The target is a STAS domain-containing protein from Streptomyces, and the sequence used here may be only one domain of it.

Target sequence: MLLVVRGHADQAAMDVLSDVIWQHTAGYRPTVLVDLRDVESIDRRALDPLLHAALRLYTSGGNIGLIAPSEPVRDVVARTGTAPLLPAYDDADCALKDLAERSPAHRR

The binder is an antibody Fv, starting from these heavy (VH) and light (VL) chains: VH: QVQLQQPGAELVKPGASVKLSCKASGYTSIEDLIHWVKQRPGRGLEWIGRILPAAGWIKYNEKFKSKATLTVDKPSSTAYMQLSSLTSEDSAVYYCARQRGGISYGMDYWGQGTTVTVSS VL: QAVVTQESALTTSPGETVTLTCRSSTGDVGDDYYANWVQEKPDHLFTGLIGGTDDRLPGVPARFSGSLIGNKAALTITGAQTEDEAIYFCALEYGGVTVFGGGTKLTVL

Predicted complex (target, then binder):
């Protein structure tokens, strides 16, 4: 699953994104990629809905990755210390390779 | 709604280790974080670290990285903190505190604390 | 590591509005940190009041509010009550790391 966010990322927009992830991942172990290269600004709490989605994915054996997060997004991730739950990649190919290797959590 | 149960006291000898427990009950979520906090008289509060049981995600205060080890037992809803190589500086009250899932929600419910006394 | 500074003590009276502040040695609180507030009452009774700088936690009386004032976090008690006599700790969070302030002893006379 690839999702793209552009412009201003507020909590309402990211709540919608989290709901889309939740509705499309129930009962399966998908890899979710969120392209954030064109996020021009982000509210300081706008990551909370995405983190909730990431935690639900990890508990069900799924994965999530950020694609090319812009500087505003990288700043919020650094401030919150959430990089371990929201790994970042330069492109989707790198993300798919690395996240496929990390999925051993569901092999156990 | 949420309760964090901790033993009241632990008496231990210098050089030993102790494993402190924090049992969560009530309306808890797999997304909740458990924090550990140290309090000594006249020294205020020191944050030791936090654990997110659902993802095995742990963050330590660098000061405590070689002293404390955080673990969980998911079936019993119990978080643990082991303190190693105990000295008199480790005599304190140790609290666990719950943070609701996500970031920026703070530590809303606290345990009553475990008093650790390190004596020769 | 940052030093988190609070007033050591404040005195107020029932019905008055009092504001406690919290600052970091390394920057503006609003730009760099999330601020949390915790109340300690006698016999080690800790209760969370404010998370995320301005979010009142569930069950916390409406007289408690969190905000930013200049480069500091603030806890305001609007209409202080005698049971609000306590020690109030600020906790600043950055990068998943929390640093507590020294605490403010609030006296309500």

The site is mostly helical. The target's Leu47, Leu51, Leu55, Pro84 and Leu85 offer hydrophobic surface, with Asp48, His52, Arg79, Thr80 and Thr82 among their neighbours, while a loop supplies Arg44 and Arg45. Binder residues are marked heavy or light, and unmarked residues are the target's. Numbering is sequential along each chain and follows no antibody scheme.

All structures and binding outcomes here are computer predictions, not measurements. Each candidate is built on and compared with the baseline, the best design so far.

## Candidate 1

What happens with light G52E, in CDR-L2?

Result: The candidate is expected to be a weaker binder, so the baseline stays. Light Gly52 hydrogen-bonds to Arg45 through its backbone. Glutamate trades that bond for packing and a salt bridge with the same arginine, while light Tyr34 stops packing on Arg44. The charges match, but there may be little room for a side chain here.

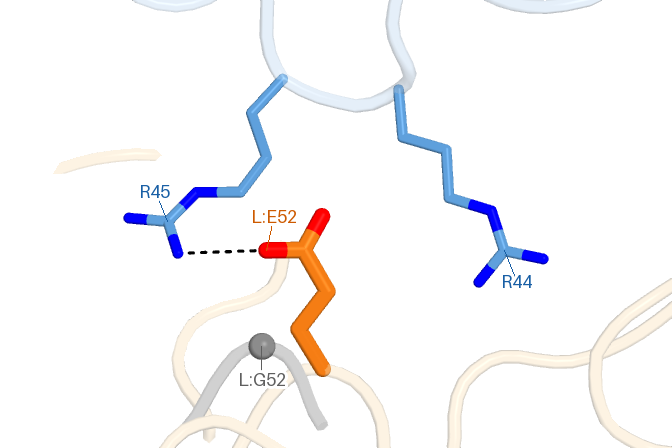
Light G52E near the target's Arg44 and Arg45, with the old side chain gray, the new one orange and target residues blue. These views use one predicted model apiece and draw its polar contacts as dashes; only those that persist from model to model count as bonds in the text.

## Candidate 2

How does light D55N/Y94L, spanning CDR-L2 and CDR-L3, fare?

Result: Weaker binding is expected, and neither replacement is kept. Neutral light Asn55 gives up the aspartate's salt bridge and only grazes Arg45. Light Leu94 packs against Arg79, as the tyrosine does. Either the lost charge or the lost ring could matter, and this pair cannot separate them.

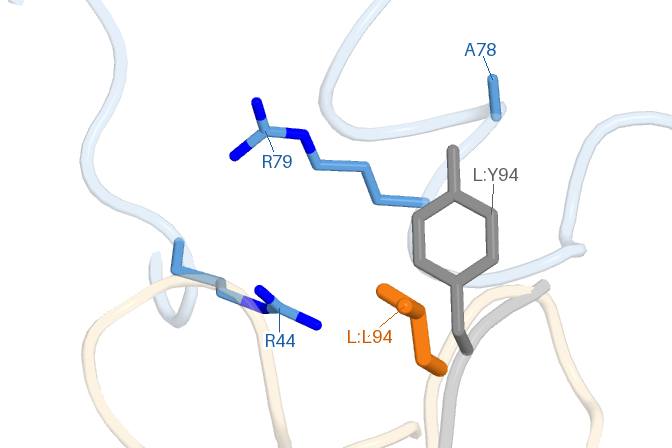
Light Y94L with the target's Arg44, Ala78 and Arg79.

## Candidate 3

What does heavy G102L do in CDR-H3?

Result: This design is expected to be a stronger binder and becomes the baseline. The glycine hardly reaches Asp48 and His52, whereas leucine packs against Leu51, probably covering hydrophobic surface that was left open. Nearby, heavy Tyr105 gains a hydrogen bond to Asp48, though heavy Ile103 loses contact with Thr82.

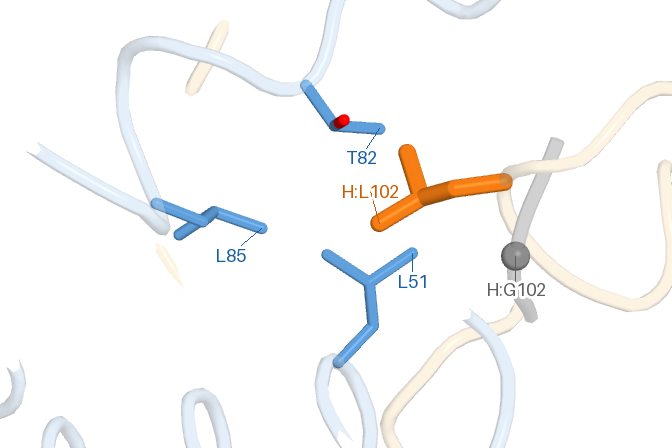
Heavy G102L, with the old binder laid onto the new pose, beside the target's Leu51, Thr82 and Leu85.

## Candidate 4

What is the effect of heavy L52F, in CDR-H2?

Result: The prediction is a weaker binder, and leucine stays. In the baseline it only brushes Leu55 and Leu85. Phenylalanine does pack on Leu55, but heavy Leu102 loses Leu51 and heavy Tyr105 loses Arg45. The larger ring may gain its contact by unsettling CDR-H3.

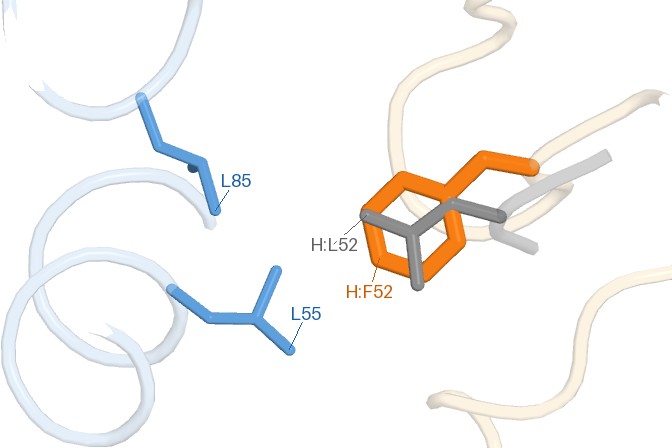
Heavy L52F with the target's Leu55 and Leu85.

## Candidate 5

How does heavy I103S change binding at CDR-H3?

Result: It is expected to make a weaker binder and is dropped. Heavy Ile103 lies against Arg44, Leu47, Asp48, Leu51 and Thr80, with a backbone hydrogen bond to Arg44. Serine offers just a hydrogen bond to Asp48, which apparently cannot replace a branched hydrophobic side chain at the centre of the site.

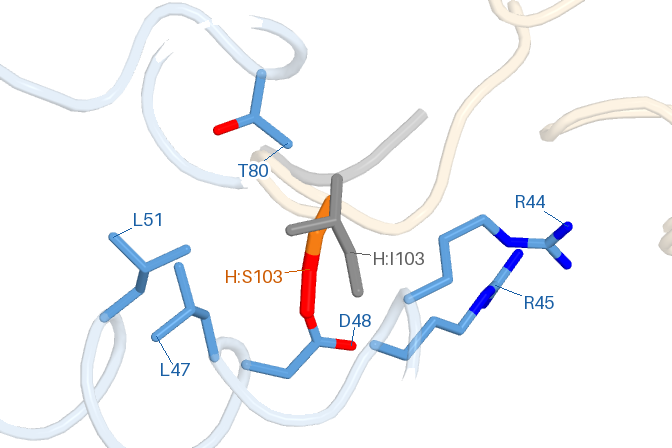
Heavy I103S among the target's Arg44, Arg45, Leu47, Asp48, Leu51 and Thr80.

## Candidate 6

What follows from the charge reversal light D32R, in CDR-L1?

Result: A stronger binder is expected, so light Arg32 is carried forward. Both the old and new residues make only glancing contact with Arg79, and heavy Tyr105 loses a hydrogen bond to Arg45. The contacts do not explain the gain.

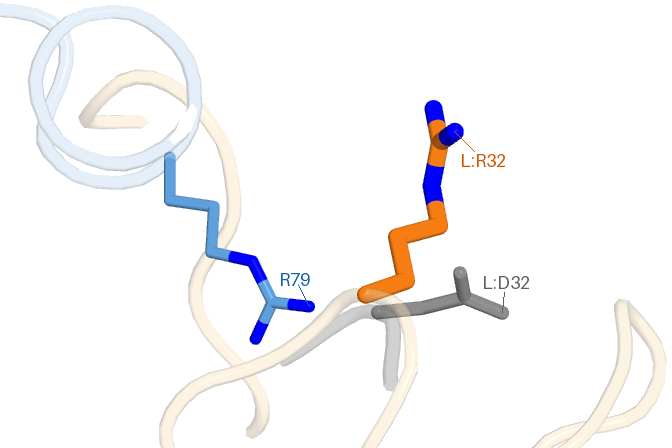
Light D32R near the target's Arg79.

## Candidate 7

What about light Y34K, also in CDR-L1?

Result: The candidate is expected to be a much weaker binder and is set aside. Light Tyr34 packs against Arg44, Arg79 and Thr80, while lysine finds no lasting contact. The backbone hydrogen bond from light Gly30 to Arg79 also disappears. A flat ring can lie against arginine side chains, whereas a positive lysine is probably repelled.

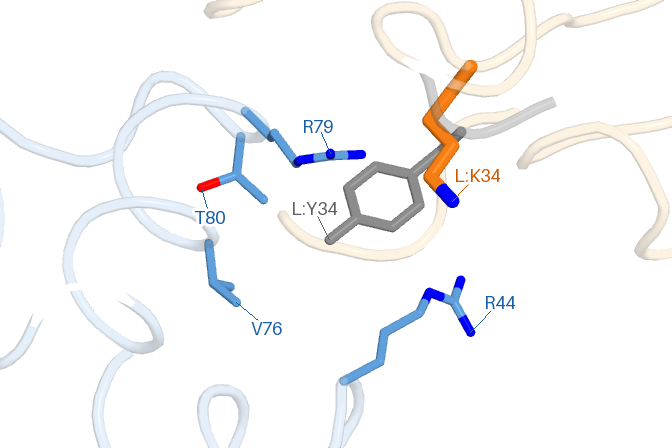
Light Y34K with the target's Arg44, Val76, Arg79 and Thr80.

## Candidate 8

How does heavy E31A, in CDR-H1, compare?

Result: Expected binding is about the same, and the baseline holds. Heavy Glu31 hydrogen-bonds to His52 and packs on it, but sits close to the like-charged Asp48. Alanine keeps the packing and removes the charge, while heavy Ser29 picks up a hydrogen bond to His52. Losses and gains may simply cancel.

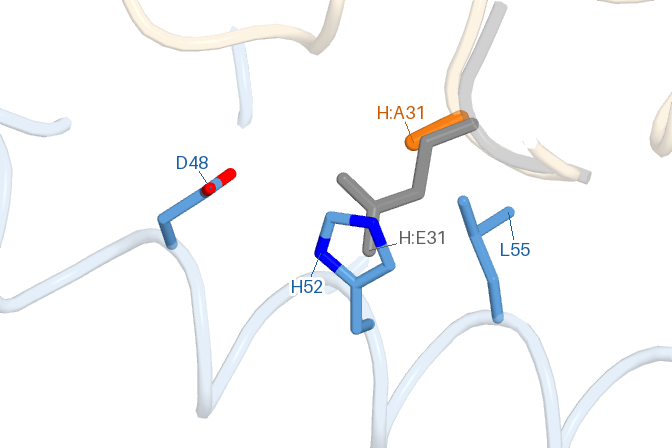
Heavy E31A with the target's Asp48, His52 and Leu55.

## Candidate 9

What does heavy W57R do in CDR-H2?

Result: This one is expected to be a weaker binder, so tryptophan remains. Its ring rests on Gly81 and Pro84. Arginine packs on Pro84 and Leu85 and hydrogen-bonds to the Pro84 backbone, but leaves Gly81. A broad, rigid ring probably suits this uncharged patch better than a flexible, charged chain.

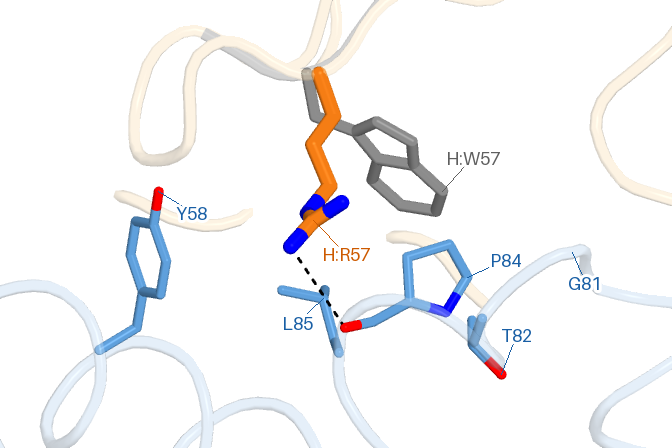
Heavy W57R with the target's Tyr58, Gly81, Thr82, Pro84 and Leu85.

## Candidate 10

What happens with heavy L102F/light D55N?

Result: The pair is expected to give a stronger binder, and both replacements enter the baseline. Heavy Phe102 keeps the leucine's contact with Leu51 and extends to Thr82 and Leu85. Light Asn55 packs on Arg45, giving up salt bridges to Arg44 and Arg45. Heavy Ser104, light Tyr33 and light Tyr34 gain hydrogen bonds to Asp48, Arg79 and Arg44, respectively.

Fuller hydrophobic packing is a plausible explanation, but neither replacement is tested alone. Light D55N also appears in candidate 2, with the opposite outcome, so its own effect remains unclear.

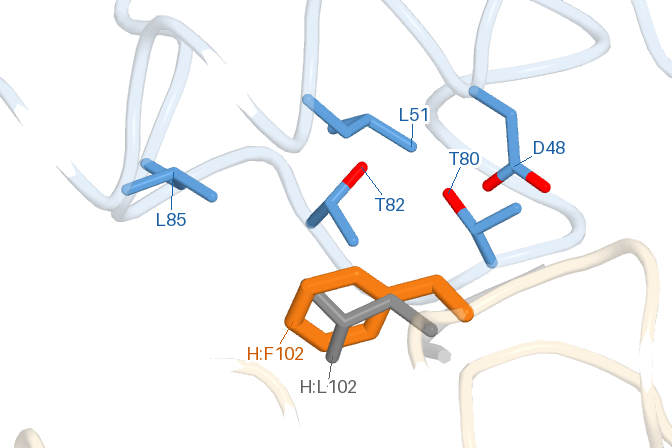
Heavy L102F with the target's Asp48, Leu51, Thr80, Thr82 and Leu85.

## Candidate 11

How does heavy S104Q/light Y33Q, in CDR-H3 and CDR-L1, fare?

Result: Much weaker binding is expected, and both are discarded. Heavy Ser104 hydrogen-bonds to Asp48 through its backbone and side chain. The longer glutamine instead bonds to Gln11 and packs on Arg45. Light Gln33 loses the tyrosine's backbone bond to Arg79 and makes no stable contact. Losing either anchor could be costly, and the blame cannot be divided.

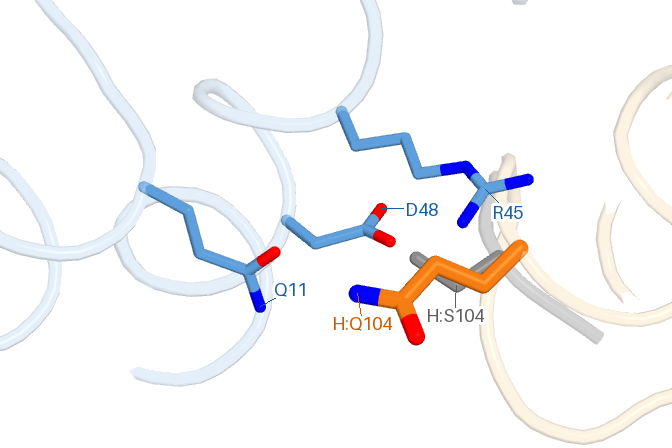
Heavy S104Q with the target's Gln11, Arg45 and Asp48.

## Candidate 12

What comes of light Y34D/G52D, which places acids near the target's arginines?

Result: The design is expected to be a weaker binder and is not kept. Light Asp34 forms salt bridges with Arg44 and Arg79, but lacks the tyrosine's packing on Arg79 and hydrogen bond to the Arg44 backbone. Light Asp52 pairs with Arg44 and Arg45, which the glycine only skims. Meanwhile, light Asp54 loses its salt bridge to Arg44. The new acids may partly displace existing interactions, though their separate effects are unknown.

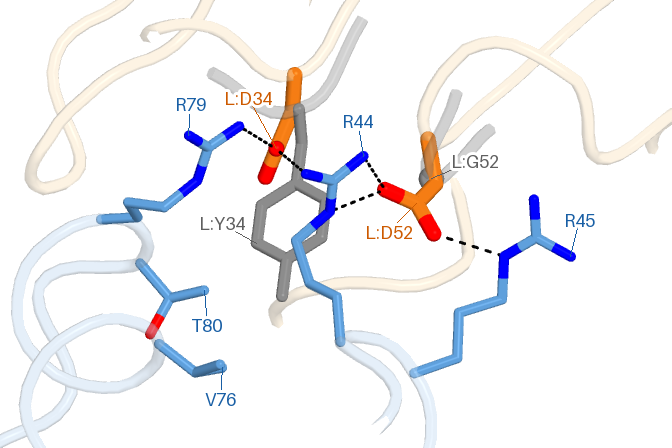
Light Y34D/G52D with the target's Arg44, Arg45, Val76, Arg79 and Thr80.

## Candidate 13

How does light G52K compare with the baseline?

Result: A far weaker binder is expected, so glycine stays. Where glycine makes little contact, lysine forms a salt bridge with Asp48 and a backbone hydrogen bond to Arg45. Across the interface, heavy Ile30 comes away from Leu55 and Arg56. Given the glutamate and aspartate candidates, crowding seems likely at this position, perhaps worsened here by positive charge beside Arg44 and Arg45.

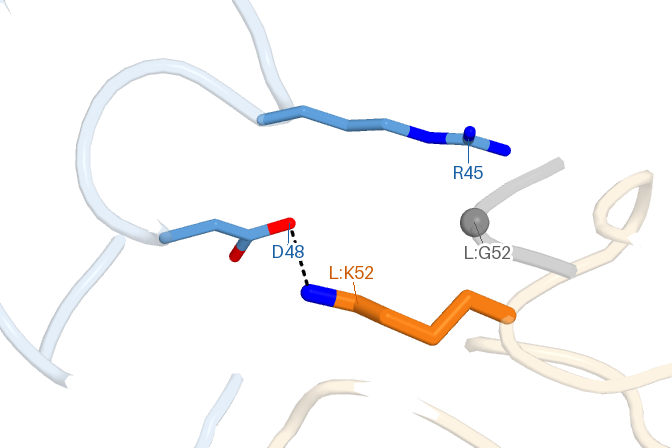
Light G52K with the target's Arg45 and Asp48.

## Candidate 14

What is the effect of heavy I30Y, in CDR-H1?

Result: The candidate is expected to bind about as well as the baseline, which is retained. Heavy Ile30 packs on Leu55 and Arg56, while tyrosine holds no consistent contact. Heavy Phe102 now reaches Leu55, which may make up the difference.

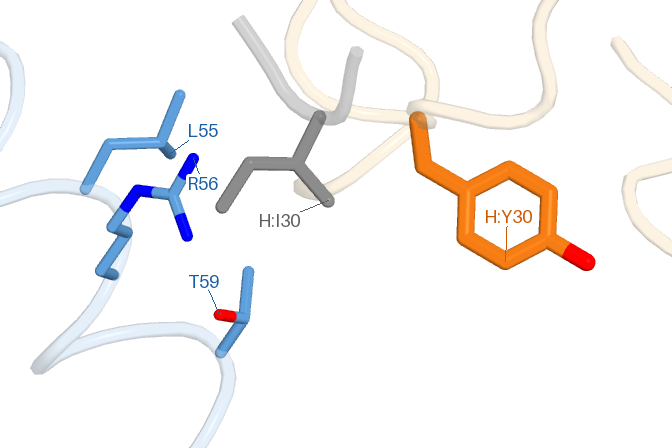
Heavy I30Y with the target's Leu55, Arg56 and Thr59.

## Candidate 15

What does light D54Y do in CDR-L2?

Result: It is expected to yield a weaker binder, and aspartate remains. Light Asp54 forms salt bridges with Arg44 and Arg45. Tyrosine only packs on Arg44, and light Tyr34 loses its hold on that residue. Negative charge seems to suit this position better than a ring does.

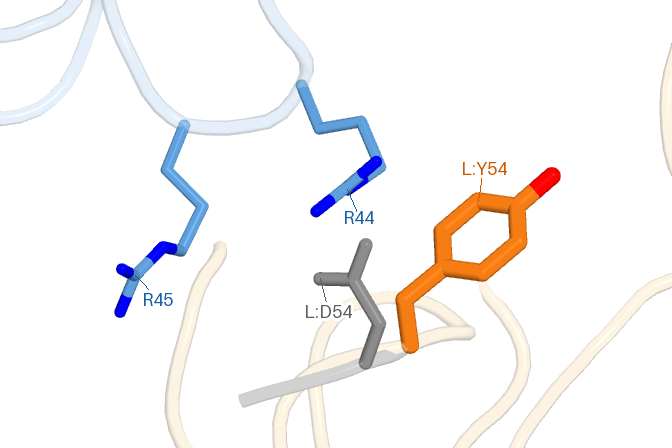
Light D54Y with the target's Arg44 and Arg45.

## Candidate 16

What happens with heavy I30A?

Result: Expected binding is essentially unchanged, and the baseline stands. Alanine gives up the isoleucine's packing on Leu55 and Arg56, and heavy Phe102 again reaches Leu55. Since larger and smaller side chains fare alike, this position appears to contribute little.

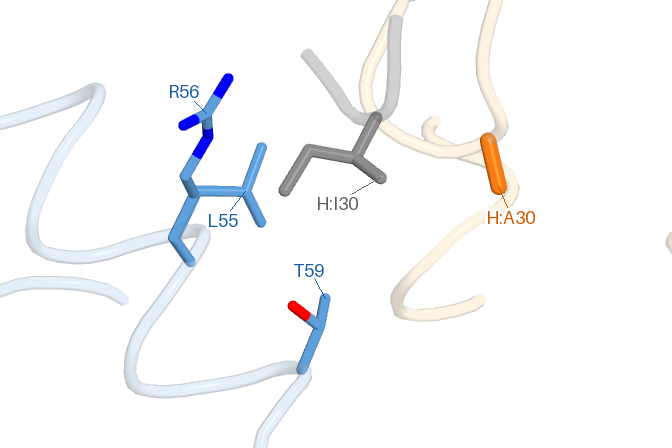
Heavy I30A with the target's Leu55, Arg56 and Thr59.

## The overall design

The best design is candidate 10, which carries heavy G102F (by way of leucine) and light D32R/D55N. It is expected to be a much stronger binder than the starting antibody, and its interface is modelled with confidence.

Final sequences: VH: QVQLQQPGAELVKPGASVKLSCKASGYTSIEDLIHWVKQRPGRGLEWIGRILPAAGWIKYNEKFKSKATLTVDKPSSTAYMQLSSLTSEDSAVYYCARQRGFISYGMDYWGQGTTVTVSS VL: QAVVTQESALTTSPGETVTLTCRSSTGDVGDRYYANWVQEKPDHLFTGLIGGTDNRLPGVPARFSGSLIGNKAALTITGAQTEDEAIYFCALEYGGVTVFGGGTKLTVL

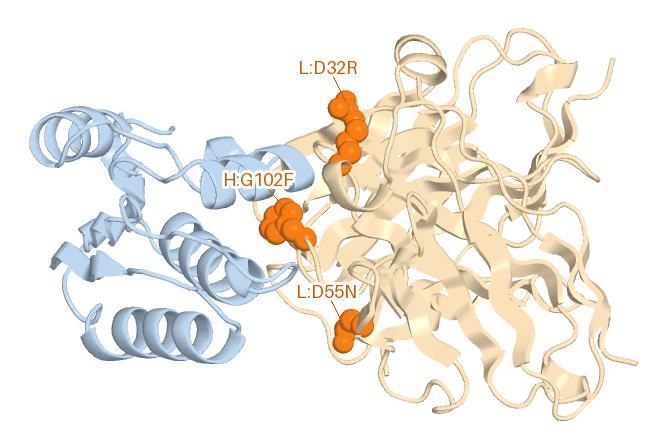
The whole final complex, with the target pale blue, the binder pale orange and the side chains that differ from the start as orange spheres.

## What this target wants

The predictions favor a hydrophobic centre supplied by CDR-H3: leucine or phenylalanine at heavy 102 against Leu51, and isoleucine at heavy 103 against Leu47, Leu51 and Thr80. Beside these, heavy Trp57 covers Pro84 and small, polar heavy Ser104 bonds to Asp48, although that serine is only tested as part of a pair.

Around the target's arginines, they favor an aromatic ring at light 34, an acid at light 54 and glycine at light 52, with the backbones of CDR-L1 and CDR-L3 hydrogen-bonding to Arg79. Light Arg32 is favored for no evident reason, and the value of light Asn55 is unresolved. Heavy 30 and 31 tolerate the replacements tried.

The predictions disfavor lysine at light 34 or 52, serine at heavy 103, phenylalanine at heavy 52 and arginine at heavy 57. They also caution against adding acids merely because arginines are near, since a new salt bridge can come at the cost of packing and hydrogen bonds already in place.